# A minibinder against killer cell lectin-like receptor F1

The target was killer cell lectin-like receptor subfamily F member 1 from Percomorphaceae, a group of fishes, possibly as a single domain.

Target sequence: MMWSLLFMSLISLMLIPENRTWLDSLIYCRDHNMDLAYIHDNETQVWAELELQNSTSPFVWLGLHYTCTLGFWFWVGGHPLQYKNWDPNEKGANECDMSVAINKDNQYWYSKPDNETFNFMCII

Its site consisted largely of loops, including T69, L70, F72, F74 and G77 through P80. Helical residues W22, L23, L26 and R30 and strand residues H65, T67 and D97 also contributed.

Starting binder, 86 residues: MDEDLKYVTEKQRRIIAKLVKELYGDDGNAELYYRVALAVAAVVSAKSEEEREKLRKKLLKILRLLTPKEVEKIAKIAEKFLEEIQ

Backbone model:
């Protein structure tokens, strides 16, 4: 029982309560042998929602990125984009370099310009 | 697709699609490999060295966002693509 909870925490999300651009957030996570968080299923989304409680910003960066050259959204950690939790009214990328931030209050995903600064989430 | 991929021919797109399917068709990230390989083809198909260098810089920026495993898979596709178009 207790070691099962410890085992699940080894595959865990870590909120970094510092406001950084998306790229600086990615560099931070990778410099610490982590990556920007990916959310590949509902269980991971639930864990992210719990971690969001530690946030000091209204949005938190995730590792989902869009660039005009590729023309689609992808997880920088190499995970397929199948699970999605976009706000129903979200229109997607409207600039060439955009990334996903999760809203602390409603937990939906929003596209934000890469140069905005938010807390961010790393994953081990 | 956008402006950066405008010189990639339909024949090249079909070659790359076939290679991705053959090598990584069961990979959940096959579309990523396909799209980055199209960017490689755009560099190859550039009409001037100035445009080629511009596209090459964009490709390198994208590759730095990817994991080593992803880069290795894309490199394999690119290698076979270049062999096929000789």
């Amino acid at each position: 029982m207790m070691w099962s909870l410890l085992f699940m925490s080894l595959i865990s999300l870590m909120l970094i309560p510092e406001n950084r651009t998306w790229l600086d957030s990615l560099i931070y996570c990778r410099d610490h042998n982590m990556d920007l968080a990916y959310i590949h299923d509902n269980e991971t989304q639930v864990w992210a929602e719990l971690e969001l409680q530690n946030s000091t910003s209204p949005f938190v960066w995730l590792g989902l990125h869009y660039t005009c050259t590729l023309g689609f959204w992808f997880w920088v950690g190499g995970h397929p984009l199948q699970y999605k939790n976009w706000d129903p009214n979200e229109k997607g990328a409207n600039e060439c370099d955009m990334s996903v931030a999760i809203n602390k209050d409603n937990q939906y995903w929003y596209s934000k310009p890469d140069n905005e600064t938010f807390n961010f989430m790393c994953i081990i | 697709m956008d402006e950066d991929l405008k010189y990639v021919t339909e024949k090249q797109r079909r070659i790359i699609a076939k290679l991705v399917k053959e090598l990584y068709g069961d990979d959940g990230n096959a579309e990523l490999y396909y799209r980055v390989a199209l960017a490689v083809a755009a560099v190859v198909s550039a009409k001037s060295e100035e445009e080629r260098e511009k596209l090459r810089k964009k490709l390198l920026k994208i590759l730095r966002l990817l994991t080593p495993k992803e880069v290795e898979k894309i490199a394999k596709i690119a290698e076979k693509f270049l062999e096929e178009i000789q």

All structures here were predicted, and each binding outcome was computed from them rather than measured. Every mutant was made from and compared with the template, the best design up to that point. All replacements were in the binder.

## N29I and E31M

The N29I/E31M mutant was predicted to be strongly deleterious. In the template, loop residue N29 hydrogen-bonded to the backbone of target G78, and E31 in helix 2 lay against target F72. Isoleucine has no side-chain group for such a bond, but no reliable complex emerged to show which replacement mattered.

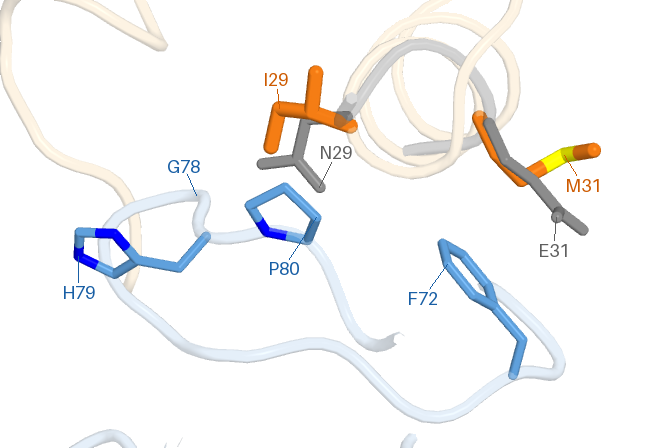
N29I and E31M near target F72, G78, H79 and P80, with old side chains gray, new ones orange and target residues blue. Each close-up shows one of several predicted models, with close polar atoms joined by dashes; the text goes by what most predictions agree on, which may be fewer bonds.

## G28R, A39L and K61F

Together, G28R, A39L and K61F scored below the template. Arginine in the binder's loop reached target P80 and hydrogen-bonded to Q82, leucine in helix 2 pressed against target T69, and phenylalanine in helix 3 traded a faint contact with target D97 for one with L23. Meanwhile, binder R35 lost its packing against target L70, and binder I62 against target T67. The added bulk may have disturbed the existing fit.

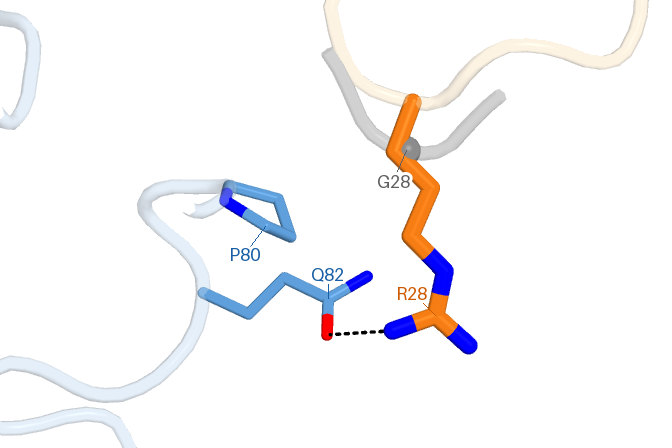
G28R beside target P80 and Q82.

## K58I, I62L and L65M

Three replacements in helix 3, K58I, I62L and L65M, were predicted to be very harmful. K58 had only grazed the target, but I62 had rested on target T67, T69 and L70, and L65 on target W22 and H65. The mutant could not be placed with confidence, suggesting that side-chain shape may matter here as well as hydrophobicity.

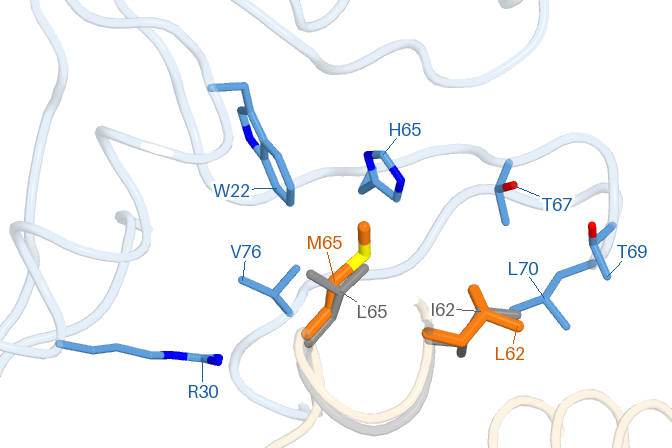
L65M and I62L among target W22, R30, H65, T67, T69 and L70.

## G25P, N29Y and L60E

Combining G25P, N29Y and L60E was predicted to be deleterious. Binder positions 25 and 60 had no lasting target contact before or after. Tyrosine 29 spread across target G78, H79 and P80, exchanging the hydrogen bond to the G78 backbone for one to W75. That exchange may have been unfavorable, or the other replacements may have affected the fold.

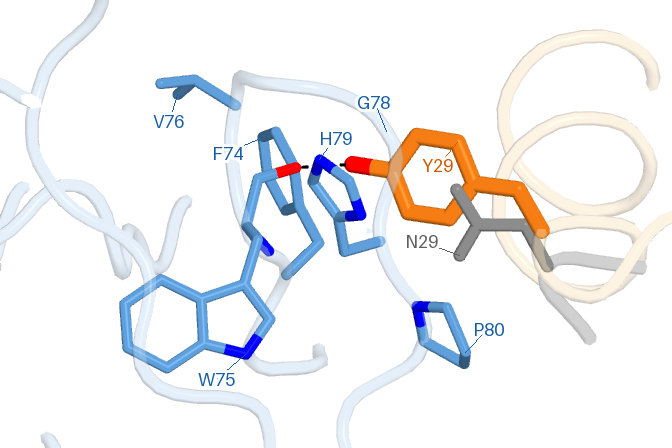
N29Y near target W75, G78, H79 and P80.

## D2N, E31N and L65F

The mutant carrying D2N, E31N and L65F scored far below the template. Near the binder's N-terminus, D2 had hydrogen-bonded to the backbone of target T69, while E31 and L65 had met aromatic target residues. Two negative charges were removed and a ring added, but without a dependable model their effects could not be separated.

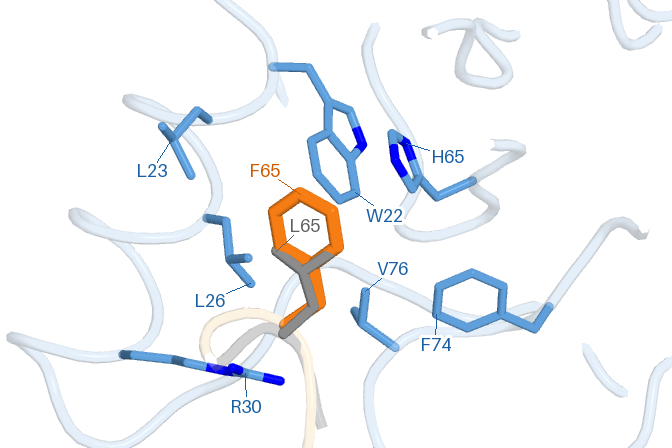
L65F near target W22, L23, L26 and H65.

## L5I, E31Y and L66H

L5I, E31Y and L66H were jointly predicted to be highly harmful. L5 had been marginal to the interface, whereas E31 had met target F72 and loop residue L66 had covered target F74. The more polar histidine may suit that phenyl ring poorly, although the binding arrangement was too uncertain to tell.

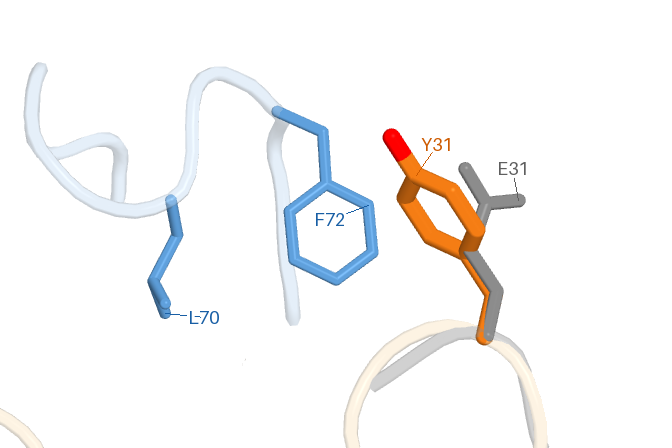
E31Y, laid onto the template's pose, beside target L70 and F72.

## N29S, A39V and I62V

The set N29S, A39V and I62V was predicted to be strongly beneficial. Serine preserved the hydrogen bond to the backbone of target G78. Valine 39 brushed target T69 and L70, and valine 62 kept its packing on both while releasing target T67.

Elsewhere, binder M1 gained contact with target T69 and binder E70 with G77, while binder D4 lost its hydrogen bond to T69 and binder T67 left G77. Compact side chains may have let the binder settle better against these loops, though no single replacement could be credited. This mutant became the template.

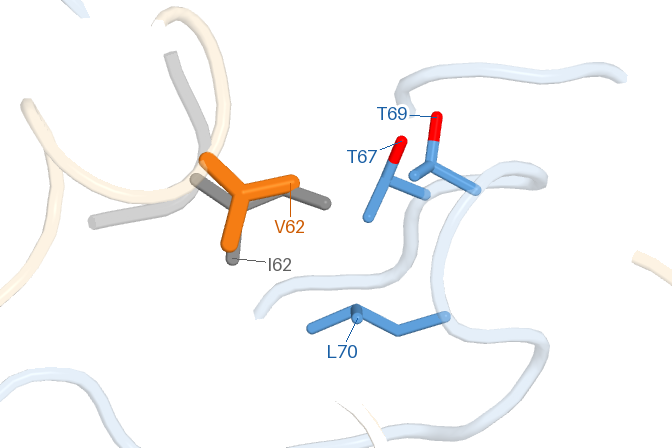
I62V beside target T67, T69 and L70.

## E31A, V36I and L65I

With E31A, V36I and L65I, the binder scored far below the new template. Alanine 31 nearly lost contact with target F72, while isoleucine 36 in helix 2 stayed against target L70. Isoleucine 65 extended the packing from target W22 to L26, H65 and F74. Any gain there was apparently outweighed, perhaps by the loss of glutamate, whose methylene groups can lie along an aromatic ring.

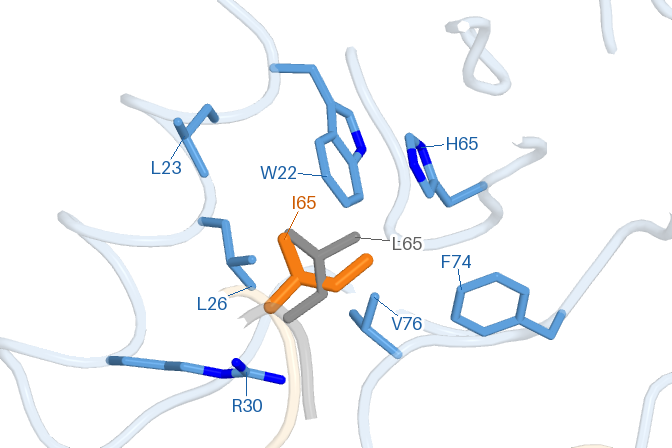
L65I among target W22, L26, R30, H65 and F74.

## K18E and E70D

The pair K18E and E70D was predicted to be helpful. Position 18 in helix 1 stayed clear of the target. In helix 4, the shorter aspartate gave up a hydrogen bond to the backbone of target G78 and only skimmed G77 and G78, while binder T67 regained its contact with G77. These contacts did not readily explain the gain. Both replacements were carried forward.

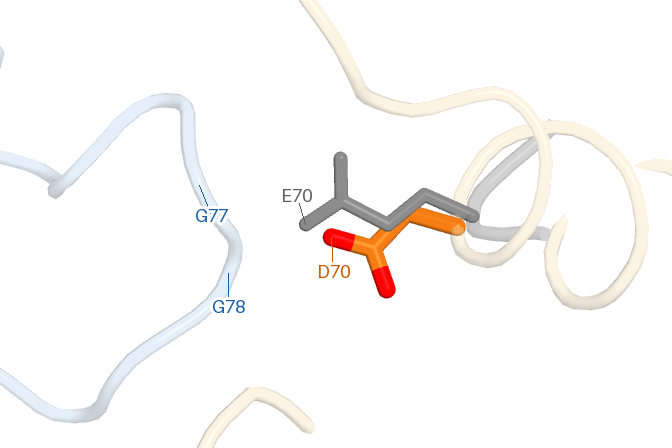
E70D near target G77 and G78.

## E31I, R35Q and L65I

The combination of E31I, R35Q and L65I was predicted to be severely deleterious. Isoleucine 31 hardly reached target F72. Glutamine 35 still lay against that ring but lacked arginine's hydrogen bond to the backbone of target L70. Isoleucine 65 again added target L26 and F74, so the weakened hold of helix 2 seemed the likelier cause.

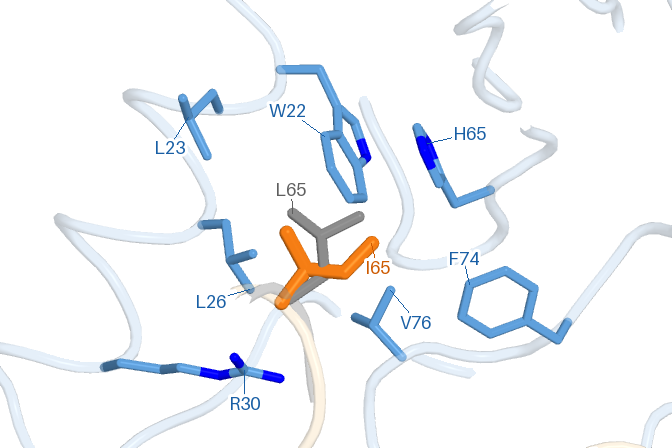
L65I with target W22, L26, H65 and F74.

## R35H, K58Y and L66E

R35H, K58Y and L66E gave a mutant that scored far below the template. No trustworthy complex was obtained. Histidine may be too short to reproduce arginine's bond to target L70, and glutamate put a charge where leucine had covered target F74. K58 had made only glancing contact with target T69.

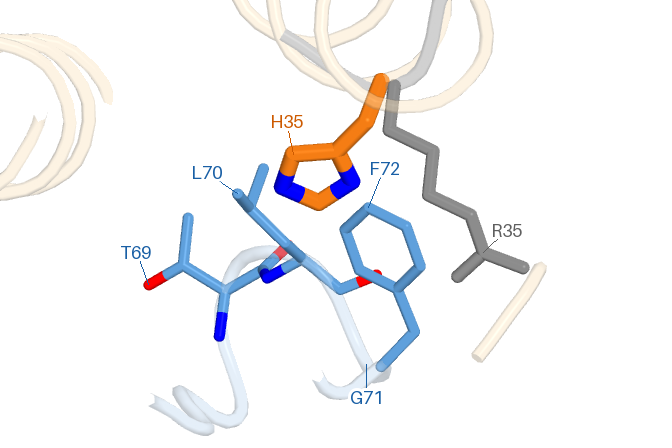
R35H, laid onto the template's pose, near target T69, L70, G71 and F72.

## G28P and T67S

Two loop replacements, G28P and T67S, were predicted to be harmful. Proline packed against target P80, which glycine had merely grazed. Serine, lacking threonine's methyl group, left target G77 and made only faint contacts with R30 and V76. The cost may have come from this looser fit or from stiffening the loop at position 28.

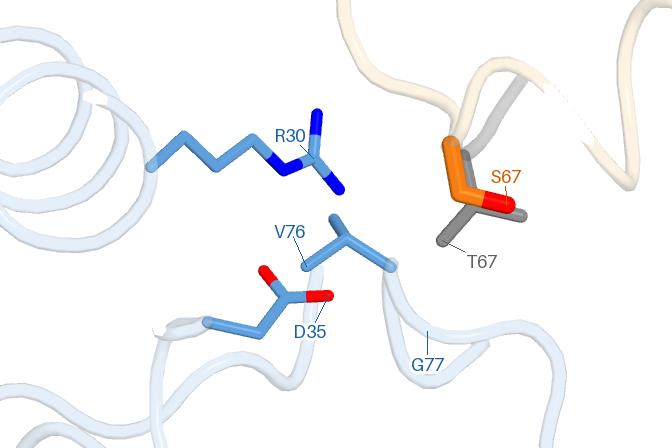
T67S near target R30, D35, V76 and G77.

## V36A and L65F

The V36A/L65F mutant scored well below the template, by a wide margin. Alanine largely withdrew from target L70, although binder V39 gained packing on target T69. Phenylalanine kept target W22 and H65 and added L23 and L26. The ring may have been too bulky for this patch, or the loss of valine may have loosened helix 2.

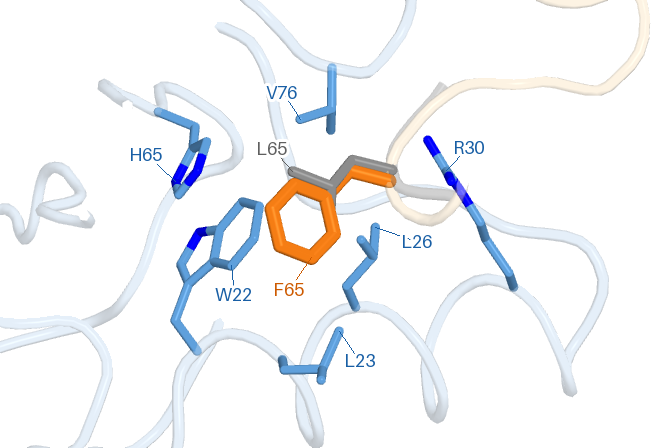
L65F among target W22, L23, L26 and H65.

## M1E, R35L and V62M

Introducing M1E, R35L and V62M was predicted to be very deleterious. All three original residues had engaged target L70, M1 and V62 by packing and R35 by a hydrogen bond to its backbone. The mutant added a charge, removed the donor and lengthened a compact side chain. Any of these could have contributed, and its placement remained unresolved.

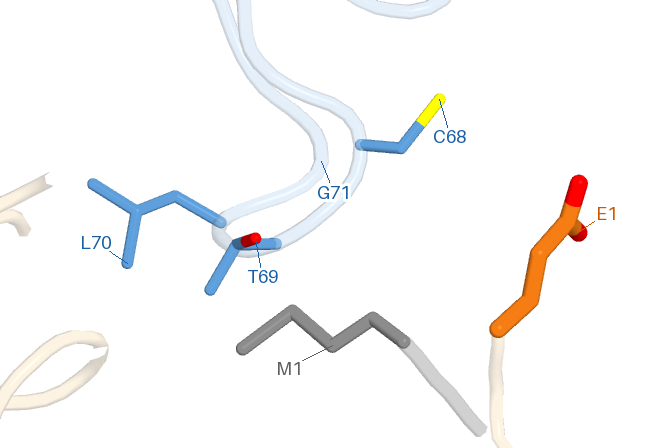
M1E, laid onto the template's pose, near target C68, T69, L70 and G71.

## E10P, V36T and L65I

The mutant with E10P, V36T and L65I scored above the template. Position 10 in helix 1 made no stable target contact, and threonine 36 touched target L70 more lightly than valine had. Isoleucine 65 retained target W22, H65 and the backbone hydrogen bond to R30, and added L26 and F74.

This broader packing plausibly helped. L65I had also appeared in two much poorer mutants, but both had replaced E31, which here was intact. All three replacements entered the template.

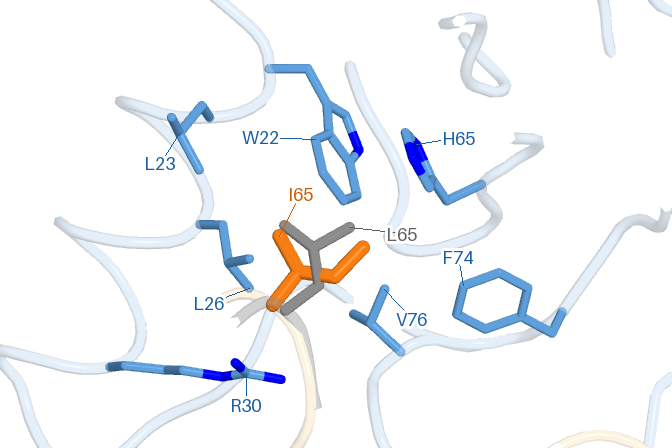
L65I beside target W22, L26, R30, H65 and F74.

## S29Y and V39Q

S29Y with V39Q was predicted to be harmful. Tyrosine again exchanged the hydrogen bond to target G78 for one to the W75 backbone, and lay across W75, G78, H79 and P80. Glutamine packed on target T69 and bonded to its backbone. Despite the extra contacts, the outcome suggested that smaller residues suited at least one of these positions.

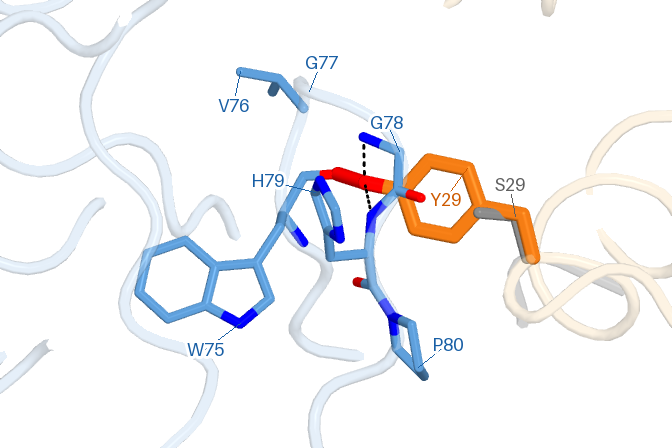
S29Y near target W75, G78, H79 and P80.

## The resulting design

The best design was the E10P/V36T/L65I mutant, which also carried K18E, N29S, A39V, I62V and E70D. It scored far above the starting binder, and its interface was predicted with confidence, including a salt bridge between binder K61 and target D97.

Final sequence: MDEDLKYVTPKQRRIIAELVKELYGDDGSAELYYRTALVVAAVVSAKSEEEREKLRKKLLKVLRILTPKDVEKIAKIAEKFLEEIQ

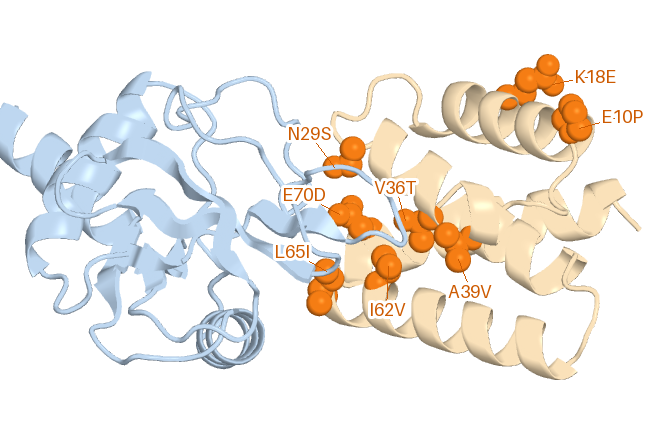
The final complex, with the target pale blue, the binder pale orange and side chains that differ from the start as orange spheres.

## What the predictions favored

Around target T69, L70 and F72, the predictions favored nonpolar packing by binder M1, L32 and a compact V62, together with E31 against the F72 ring and R35 bonded to the L70 backbone. On the patch formed by target W22, L26, H65 and F74, they favored a branched aliphatic residue, binder I65, with L66 alongside and both backbones bonded to target R30. Target G77 and G78 appeared to suit small polar partners, binder T67 and S29.

Every mutant that replaced binder E31, R35 or L66 was predicted to be much worse. The predictions also disfavored mutants with replacements of G28, tyrosine at 29, larger residues than valine at 39, leucine or methionine at 62, and phenylalanine at 65. Because replacements always came in groups, these preferences remained inferences, but added contacts alone were a poor guide to predicted binding.